A phenylalanine, next to last in the target sequence, offered its aromatic ring to the second VH loop of an antibody Fv. The target was a PhnB-like domain-containing protein from a Zunongwangia species, possibly just one domain of it. All structures and binding outcomes here came from prediction, and none was measured.

Target sequence: MVTVNAYLSFNGNSEEAFNFYKSVLGNEFSFIGRYKDMPSPDQPIPESEYNKIMHISLPIGQRTTLYGADMTEAFG

Starting Fv: VH: QVQLVQSGAEVKKPGASVKVSCKASGYVFILHDMNWVRQAPGQGLEWIGWIHILYGKTKYNEKFKGRVTMTRDTSISTAYMELSRLRSDDTAVYYCATTQYPYSRALAYWGQGTLVTVSS VL: DIQMTQSPSSLSASVGDRVTITCKASQNVIKWLAWFQQKPGKAPKALIYSGTNLQSGVPSRFSGSGSGTDFTLTISSLQPEDFATYYCQQDWATPYTFGQGTKLEIK

The two are predicted to dock like this:
Amino acid sequence: MVTVNAYLSFNGNSEEAFNFYKSVLGNEFSFIGRYKDMPSPDQPIPESEYNKIMHISLPIGQRTTLYGADMTEAFG
Amino acid sequence: QVQLVQSGAEVKKPGASVKVSCKASGYVFILHDMNWVRQAPGQGLEWIGWIHILYGKTKYNEKFKGRVTMTRDTSISTAYMELSRLRSDDTAVYYCATTQYPYSRALAYWGQGTLVTVSS
Amino acid sequence: DIQMTQSPSSLSASVGDRVTITCKASQNVIKWLAWFQQKPGKAPKALIYSGTNLQSGVPSRFSGSGSGTDFTLTISSLQPEDFATYYCQQDWATPYTFGQGTKLEIK
Repeated sequence: MVTVNAYLSFNGNSEEAFNFYKSVLGNEFSFIGRYKDMPSPDQPIPESEYNKIMHISLPIGQRTTLYGADMTEAFG
Repeated sequence: QVQLVQSGAEVKKPGASVKVSCKASGYVFILHDMNWVRQAPGQGLEWIGWIHILYGKTKYNEKFKGRVTMTRDTSISTAYMELSRLRSDDTAVYYCATTQYPYSRALAYWGQGTLVTVSS
Repeated sequence: DIQMTQSPSSLSASVGDRVTITCKASQNVIKWLAWFQQKPGKAPKALIYSGTNLQSGVPSRFSGSGSGTDFTLTISSLQPEDFATYYCQQDWATPYTFGQGTKLEIK
């Protein structure tokens, strides 16, 4: 049995996009995490990026989950 | 079920290289860092480094920098660690380990370990 | 590098005992500390993450406490399957160093 999951990358607006997807698809987020939730002295994040989405998950079917994240300069 | 299955034991001579594989299943491979940790016989645990699977970025313990290379092949959900210029004190069990949640650091799931023996 | 020092290095205890193992970091790791259990010939098993959070599937007799530089793993009522070596690991700053281990033996 094959499952297909989409990973979407954004430049800071993933939360807005996923709120829209949730409003259309009717499920709840299974995970939301921001860069400020996992601070690291090895990869410091500018304050302007603290609230960017590190990872967000929206289940949209029995076998399908939509994943997203905001790119940062550390990984961009 | 999350599963990390590593390649079999290796016997190497000093100066050789070894490449250990770690095949992942039961989670979305590209969303979790893969870490490598070793344990010499009768000794504690030593972190070697991580690889960011999606982008391929690595961070190595400076002790191994210049001798370790971590790679991955996302088409087969497999991570690799290669250690070169082997010495007898590199004899250890090498583990891959990954996280329960995407982009977290806590090592929730571990492979079974790969014994690498370096002897003349 | 952040040094992690566990105390004690070994201890003997009986089934039913309350056991406390400590881990001291040479620098502030805030809450970024994990605890692992390892039995001979097996991979480490995660017990606690982020200082105090119980890993899924781990019995509630295990608990973690502390922050900053001083952390504690507690087993409230020791069971036969708890005889193992325990490691702390900081995951604040690379290299993500482990403590030297605490061997818990049956008395």

Binder residues are marked VH or VL and numbered sequentially along each chain, not by an antibody scheme. At the start, CDR-H1 lay against target Tyr7 and Tyr67, CDR-H2 gathered around target Phe75, and CDR-H3 reached target Met38, Met54 and His55. VL met the target loop running from Met38 to Asp42. Each trial applied swaps to the best design so far, called the reference, which was initially this Fv.

## Trial 1: VH 102 and 105

With VH Pro102→Thr and VH Arg105→Pro, the Fv was predicted to bind far worse. In the reference, VH Pro102 rested on target His55, while VH Arg105 lay along target Met38 and hydrogen-bonded to the backbone of target Pro39. The variant could not be placed reliably, so its contacts were unknown. Proline cannot donate that hydrogen bond, and relocating a proline may also have reshaped CDR-H3. Neither swap was kept.

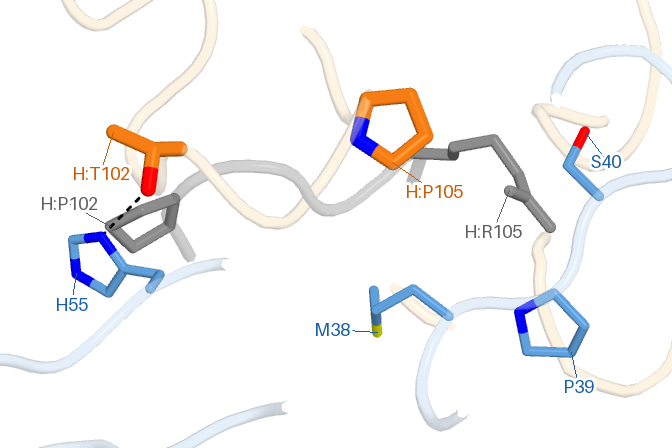
VH Pro102→Thr and Arg105→Pro are shown near target Met38, Pro39 and His55, with old side chains gray, new ones orange and target residues blue. Throughout, dashed lines are the polar contacts of just the one model drawn; some don't hold up in repeat predictions, and the text doesn't count them.

## Trial 2: VH 105 and VL 96

VH Arg105→Asp and VL Tyr96→His made predicted binding much weaker, and the reference stood. VL Tyr96 had only grazed target Asp42, and no trustworthy complex emerged for the variant. A short, negative aspartate could hardly replace arginine as a donor to the target backbone, which made the VH swap the likelier cause, though it was not tested alone.

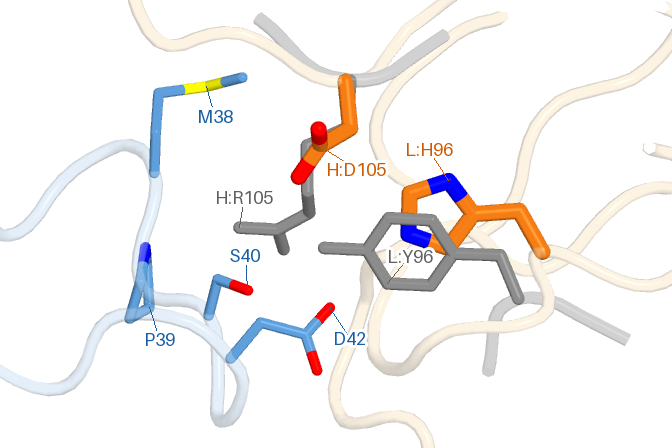
VH Arg105→Asp and VL Tyr96→His are shown with target Met38, Pro39, Ser40 and Asp42.

## Trial 3: VH 50 and 57

After VH Trp50→Asn and VH Lys57→Ile, predicted binding was about the same. The tryptophan had leaned on target Gln43, and the lysine had touched target Phe75 and hydrogen-bonded to the backbone of target Ala74. Neither replacement held a consistent contact, suggesting that those interactions contributed little in this setting. The swaps were not adopted.

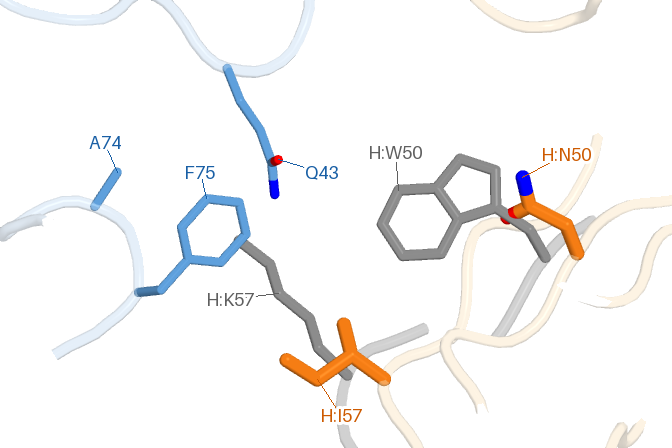
VH Trp50→Asn and Lys57→Ile appear beside target Gln43, Ala74 and Phe75.

## Trial 4: VH 102 and VL 92

The variant with VH Pro102→Leu and VL Trp92→Arg was expected to be a far weaker binder and was dropped. VL Trp92 had covered target Pro39 and Pro41, and VH Pro102 had met target His55. No dependable placement showed what the new residues did. Proline rings sit well against a flat aromatic face, which a flexible, charged arginine may have replaced poorly, but the CDR-H3 swap could also have contributed.

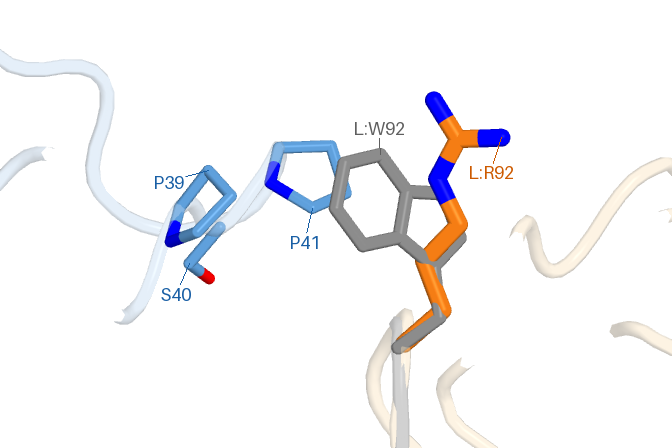
VL Trp92→Arg is shown by target Pro39, Ser40 and Pro41, with the variant laid onto the earlier design's pose.

## Trial 5: VH 103 and VL 93

Predicted binding was far weaker with VH Tyr103→Arg and VL Ala93→Pro, so both were discarded. The tyrosine had lain against target Met54 and His55, and the alanine had brushed target Pro41 and Asp42. The variant's position on the target was uncertain. A charge may have been unwelcome on that largely nonpolar patch, or proline may have distorted CDR-L3 between the contacting residues VL Trp92 and VL Thr94.

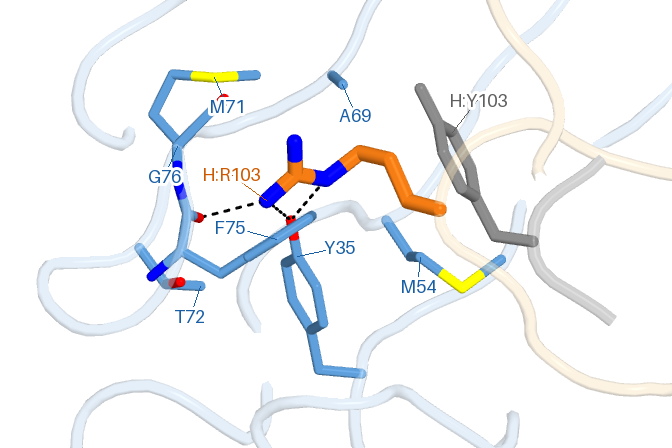
VH Tyr103→Arg is drawn with target residues including Tyr35, Met54, Met71 and Phe75.

## Trial 6: VH 103 and 104

VH Tyr103→Met with VH Ser104→Ile left predicted binding essentially unchanged. Methionine kept the tyrosine's contacts with target Met54 and His55 and added target Phe31, Gly33 and Met38. Isoleucine, like the serine, only skimmed target Met38. Elsewhere, VH Tyr55 gained a hydrogen bond to target Ser9, but it and VH His52 came away from target Phe75. The gains and losses may have cancelled, and the reference stayed.

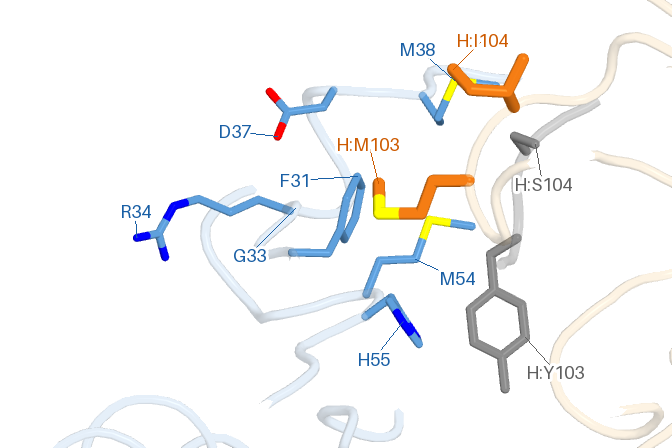
VH Tyr103→Met and Ser104→Ile are shown among target Phe31, Gly33, Met38, Met54 and His55.

## Trial 7: VH 31 and VL 96

Carrying VH Leu31→Val and VL Tyr96→Asn, the Fv was predicted to bind worse. Valine stayed on target Tyr7 but exchanged target Tyr67 for His55, while asparagine lost the tyrosine's faint contact with target Asp42. VH Arg105 gained a hydrogen bond to the backbone of target Met38. These small shifts did not clearly explain the decline, and the pair was set aside.

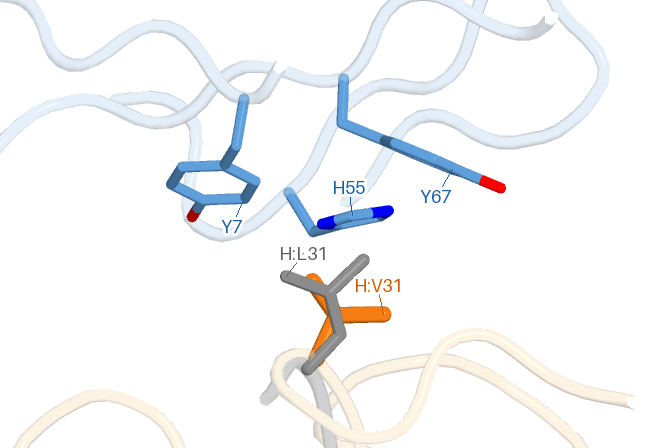
VH Leu31→Val is shown against target Tyr7, His55 and Tyr67.

## Trial 8: VH 31 and 55

The combination of VH Leu31→Gly and VH Tyr55→Phe was predicted to bind about as well as the reference and was not retained. Glycine gave up the leucine's close fit against target Tyr7 and Tyr67, leaving slight contact with target Tyr7 and His55. Phenylalanine kept target Phe75 and added target Asp70 and Met71. VH Ile30 settled onto target Tyr7, and VH Tyr103 traded target His55 for Phe31 and Met38. These new contacts may have made up for the missing leucine.

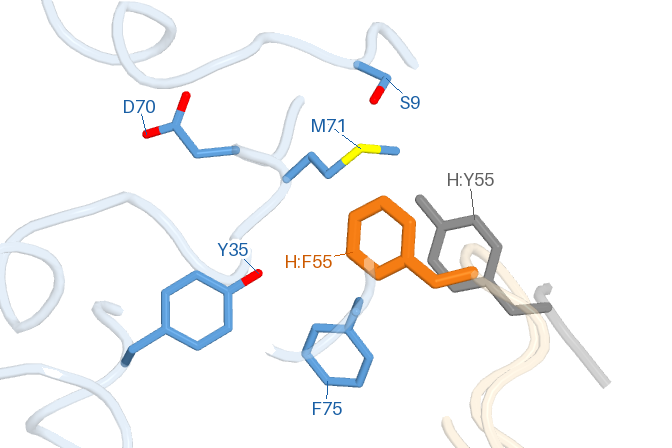
VH Tyr55→Phe appears with target Ser9, Tyr35, Asp70, Met71 and Phe75.

## Trial 9: VH 102 and 103

With VH Pro102→Tyr and VH Tyr103→Leu, the Fv was predicted to bind better. The new tyrosine retained the proline's contact with target His55 and also reached target Phe31. Leucine lay against target Phe31, Asp37 and Met38, whereas the old tyrosine had faced target Met54 and His55. An aromatic ring beside an aliphatic side chain plausibly covered target Phe31 well, although their shares could not be separated. Both swaps entered the reference.

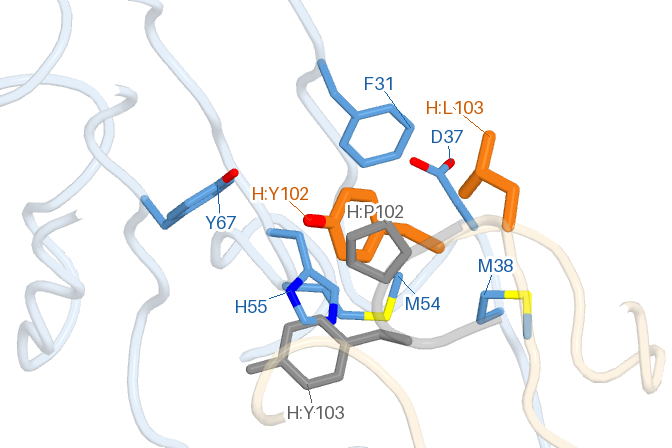
VH Pro102→Tyr and Tyr103→Leu are shown near target Phe31, Asp37, Met38 and His55, with the old binder laid onto the new pose.

## Trial 10: VH 31 and 102

VH Leu31→Phe and VH Tyr102→Pro weakened predicted binding and were not kept. Phenylalanine added target His55 to the leucine's contacts with target Tyr7 and Tyr67. The restored proline held target His55 but fell short of target Phe31. VH Leu103 shifted from target Asp37 to Gly33 and Met54, and VH His52 and VH Lys57 lost their packing against target Phe75. The result fitted a useful role for the ring at VH 102, without isolating it.

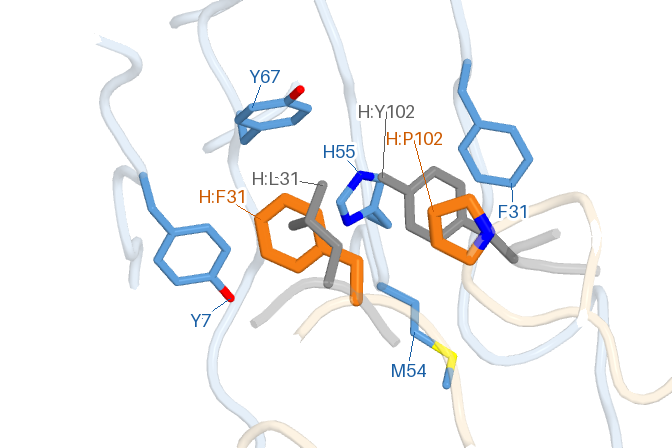
VH Leu31→Phe and Tyr102→Pro are drawn with target Tyr7, Phe31, Met54, His55 and Tyr67.

## Trial 11: VH 52 and 55

An Fv bearing VH His52→Tyr and VH Tyr55→Phe was expected to be a weaker binder, and the reference held. Histidine had sat firmly against target Phe75, which the larger tyrosine scarcely reached. VH Phe55 maintained contact with that ring, but VH Lys57 lost it. Since VH Phe55 had been tolerated in trial 8, a poor fit at VH 52 seemed the more likely explanation.

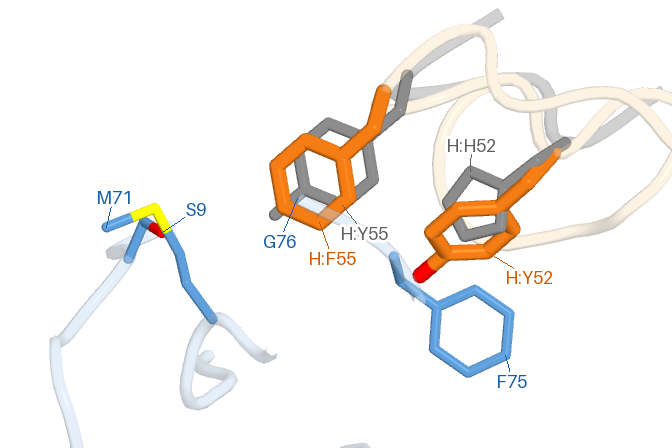
VH His52→Tyr and Tyr55→Phe are shown beside target Ser9, Met71, Phe75 and Gly76.

## Trial 12: VH 30 and 105

After VH Ile30→Pro and VH Arg105→Asn, predicted binding was much weaker. Proline lost the isoleucine's contact with target Tyr7. Asparagine only grazed target Met38 and lacked the arginine's hydrogen bond to the backbone of target Pro39. As in trials 1 and 2, a large decline accompanied removal of the arginine, suggesting that its reach mattered, though another swap was always present. The pair was discarded.

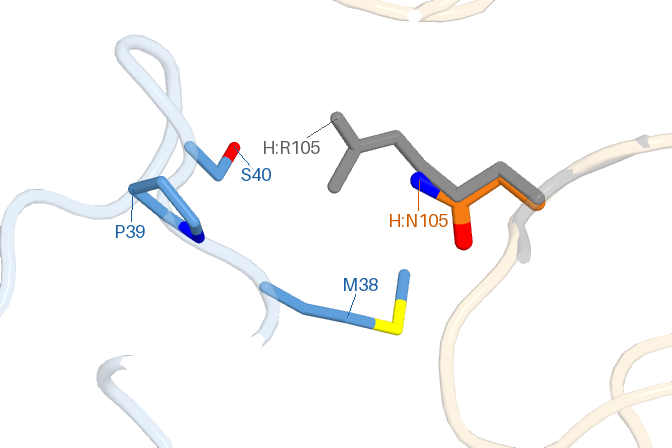
VH Arg105→Asn is shown next to target Met38, Pro39 and Ser40.

## Trial 13: VH 52 and 107

VH His52→Arg and VH Leu107→Pro made predicted binding stronger, and both were carried forward. Arginine preserved the contact with target Phe75 and added a hydrogen bond to its backbone. VH Leu54 and VH Tyr101 also closed onto that residue, and VH Tyr102 reached target Met54. In exchange, VH Lys57 left target Phe75, and VH Leu103 left target Asp37 and Met38. Neither residue at VH 107 made lasting contact with the target, so any benefit from proline was presumably indirect, perhaps through the shape of CDR-H3.

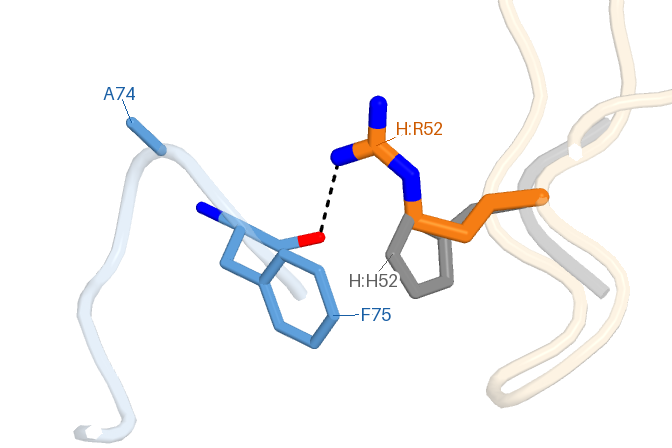
VH His52→Arg appears with target Ala74 and Phe75.

## Trial 14: VH 28 and 54

With VH Val28→Thr and VH Leu54→Asn, predicted binding hardly moved, and the reference was retained. Threonine, like valine, just brushed target Tyr67. Asparagine made only light contact with target Tyr7 and Phe75, where leucine had fitted closely. VH Ile30 gained contact with target Tyr7, while VH Arg105 lost a hydrogen bond to the backbone of target Met38. Both positions appeared to tolerate small polar residues.

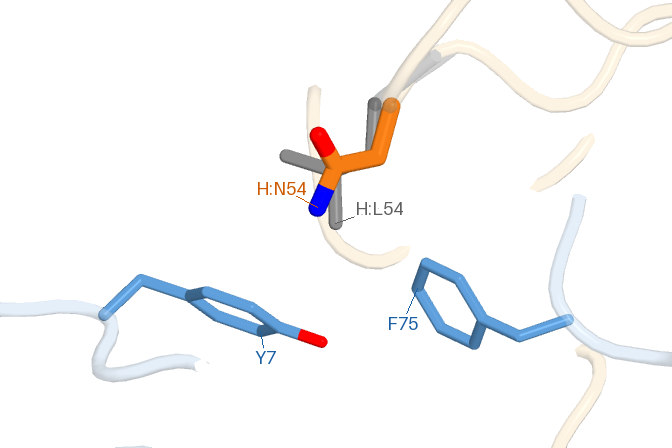
VH Leu54→Asn is drawn with target Tyr7 and Phe75.

## Trial 15: VH 31 and 101

The variant with VH Leu31→Phe and VH Tyr101→Gly was predicted to bind far worse and was dropped. Phenylalanine met target Tyr7, His55 and Tyr67, as leucine had. Glycine, however, offered nothing in place of the tyrosine that had spanned target Met54 and Phe75. VH Leu54 also lost target Phe75, VH Tyr102 lost target Met54, and VH Arg105 lost its bond to the target Met38 backbone, although VH Leu103 regained target Asp37 and Met38. Removing the ring probably left a gap and loosened the loop, but extra bulk at VH 31 may have hurt too.

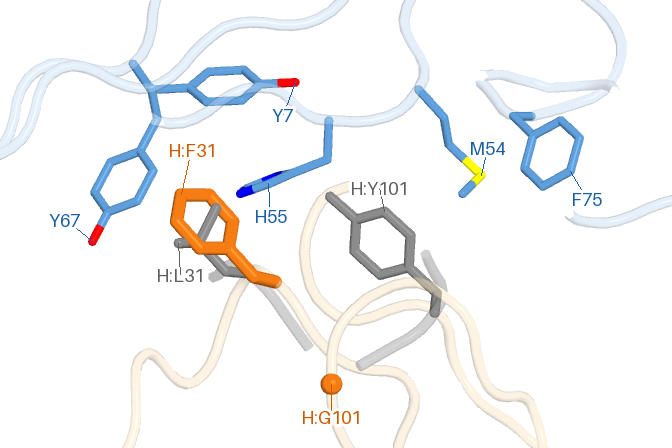
VH Leu31→Phe and Tyr101→Gly are shown among target Tyr7, Met54, His55, Tyr67 and Phe75.

## Trial 16: VH 31 and 55

With VH Leu31→Val and VH Tyr55→Ser, the Fv was expected to be a stronger binder and became the reference. Valine kept the contacts with target Tyr7, His55 and Tyr67, and VH Val28 drew closer to target Tyr67. Serine touched target Gly76 in place of the tyrosine's target Met71 and Phe75, while VH Tyr102 lost target Met54. The contacts gave no clear reason for the gain. Because the same valine had accompanied a decline in trial 7, the partner swap or the surrounding design probably mattered.

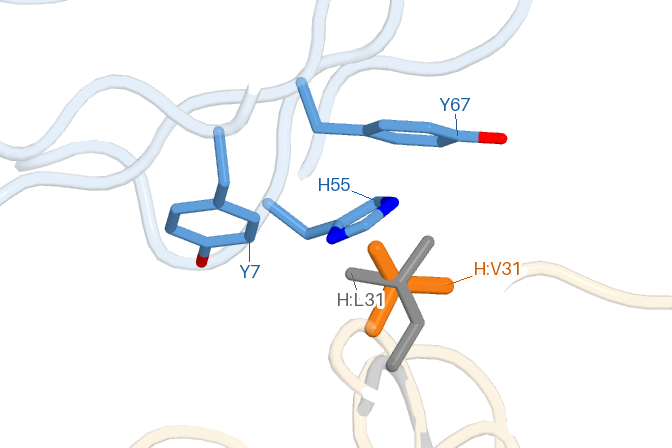
VH Leu31→Val appears beside target Tyr7, His55 and Tyr67.

## The resulting design

The trial 16 design was the best overall, predicted to bind far better than the start and with a confidently modelled interface. It carried VH Leu31→Val, His52→Arg, Tyr55→Ser, Pro102→Tyr, Tyr103→Leu and Leu107→Pro, with VL unchanged.

Final Fv: VH: QVQLVQSGAEVKKPGASVKVSCKASGYVFIVHDMNWVRQAPGQGLEWIGWIRILSGKTKYNEKFKGRVTMTRDTSISTAYMELSRLRSDDTAVYYCATTQYYLSRAPAYWGQGTLVTVSS VL: DIQMTQSPSSLSASVGDRVTITCKASQNVIKWLAWFQQKPGKAPKALIYSGTNLQSGVPSRFSGSGSGTDFTLTISSLQPEDFATYYCQQDWATPYTFGQGTKLEIK

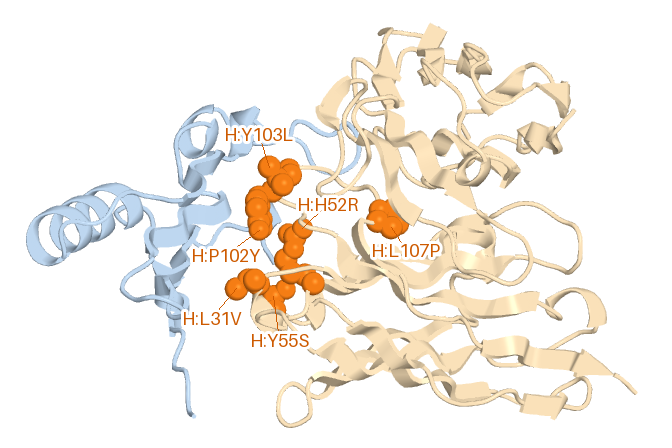
The whole final complex is shown with the target pale blue, the binder pale orange and the side chains that differ from the start as orange spheres.

## What the predictions favored

The predictions favored aromatic and aliphatic cover for the target's nonpolar surface, together with long hydrogen-bond donors for its backbone. Since all swaps came in pairs, each residue's role remained an inference.

In CDR-H3, this meant tyrosine at VH 101 across target Met54 and Phe75, tyrosine at VH 102 on target Phe31 and His55, and a nonpolar residue such as leucine at VH 103. Arginine was favored at VH 105, bonding to the backbone of target Met38 and Pro39. It was also favored at VH 52, bonding to the backbone of target Phe75, in company with proline at VH 107. Valine at VH 31 fitted against target Tyr7, His55 and Tyr67 when paired with serine at VH 55. VL Trp32, Trp92 and Thr94 held the target loop from Met38 to Asp42, though only VL Trp92 was varied.

VH 28, 50, 54 and 57 appeared more forgiving. The swaps to avoid, judging by the pairs with weaker predicted binding, were those that removed VH Arg105, stripped the rings from VH 101, VH 102, VL 92 or VL 96, placed arginine at VH 103, put a bulky aromatic at VH 31 or VH 52, or introduced proline at VH 30 or VL 93.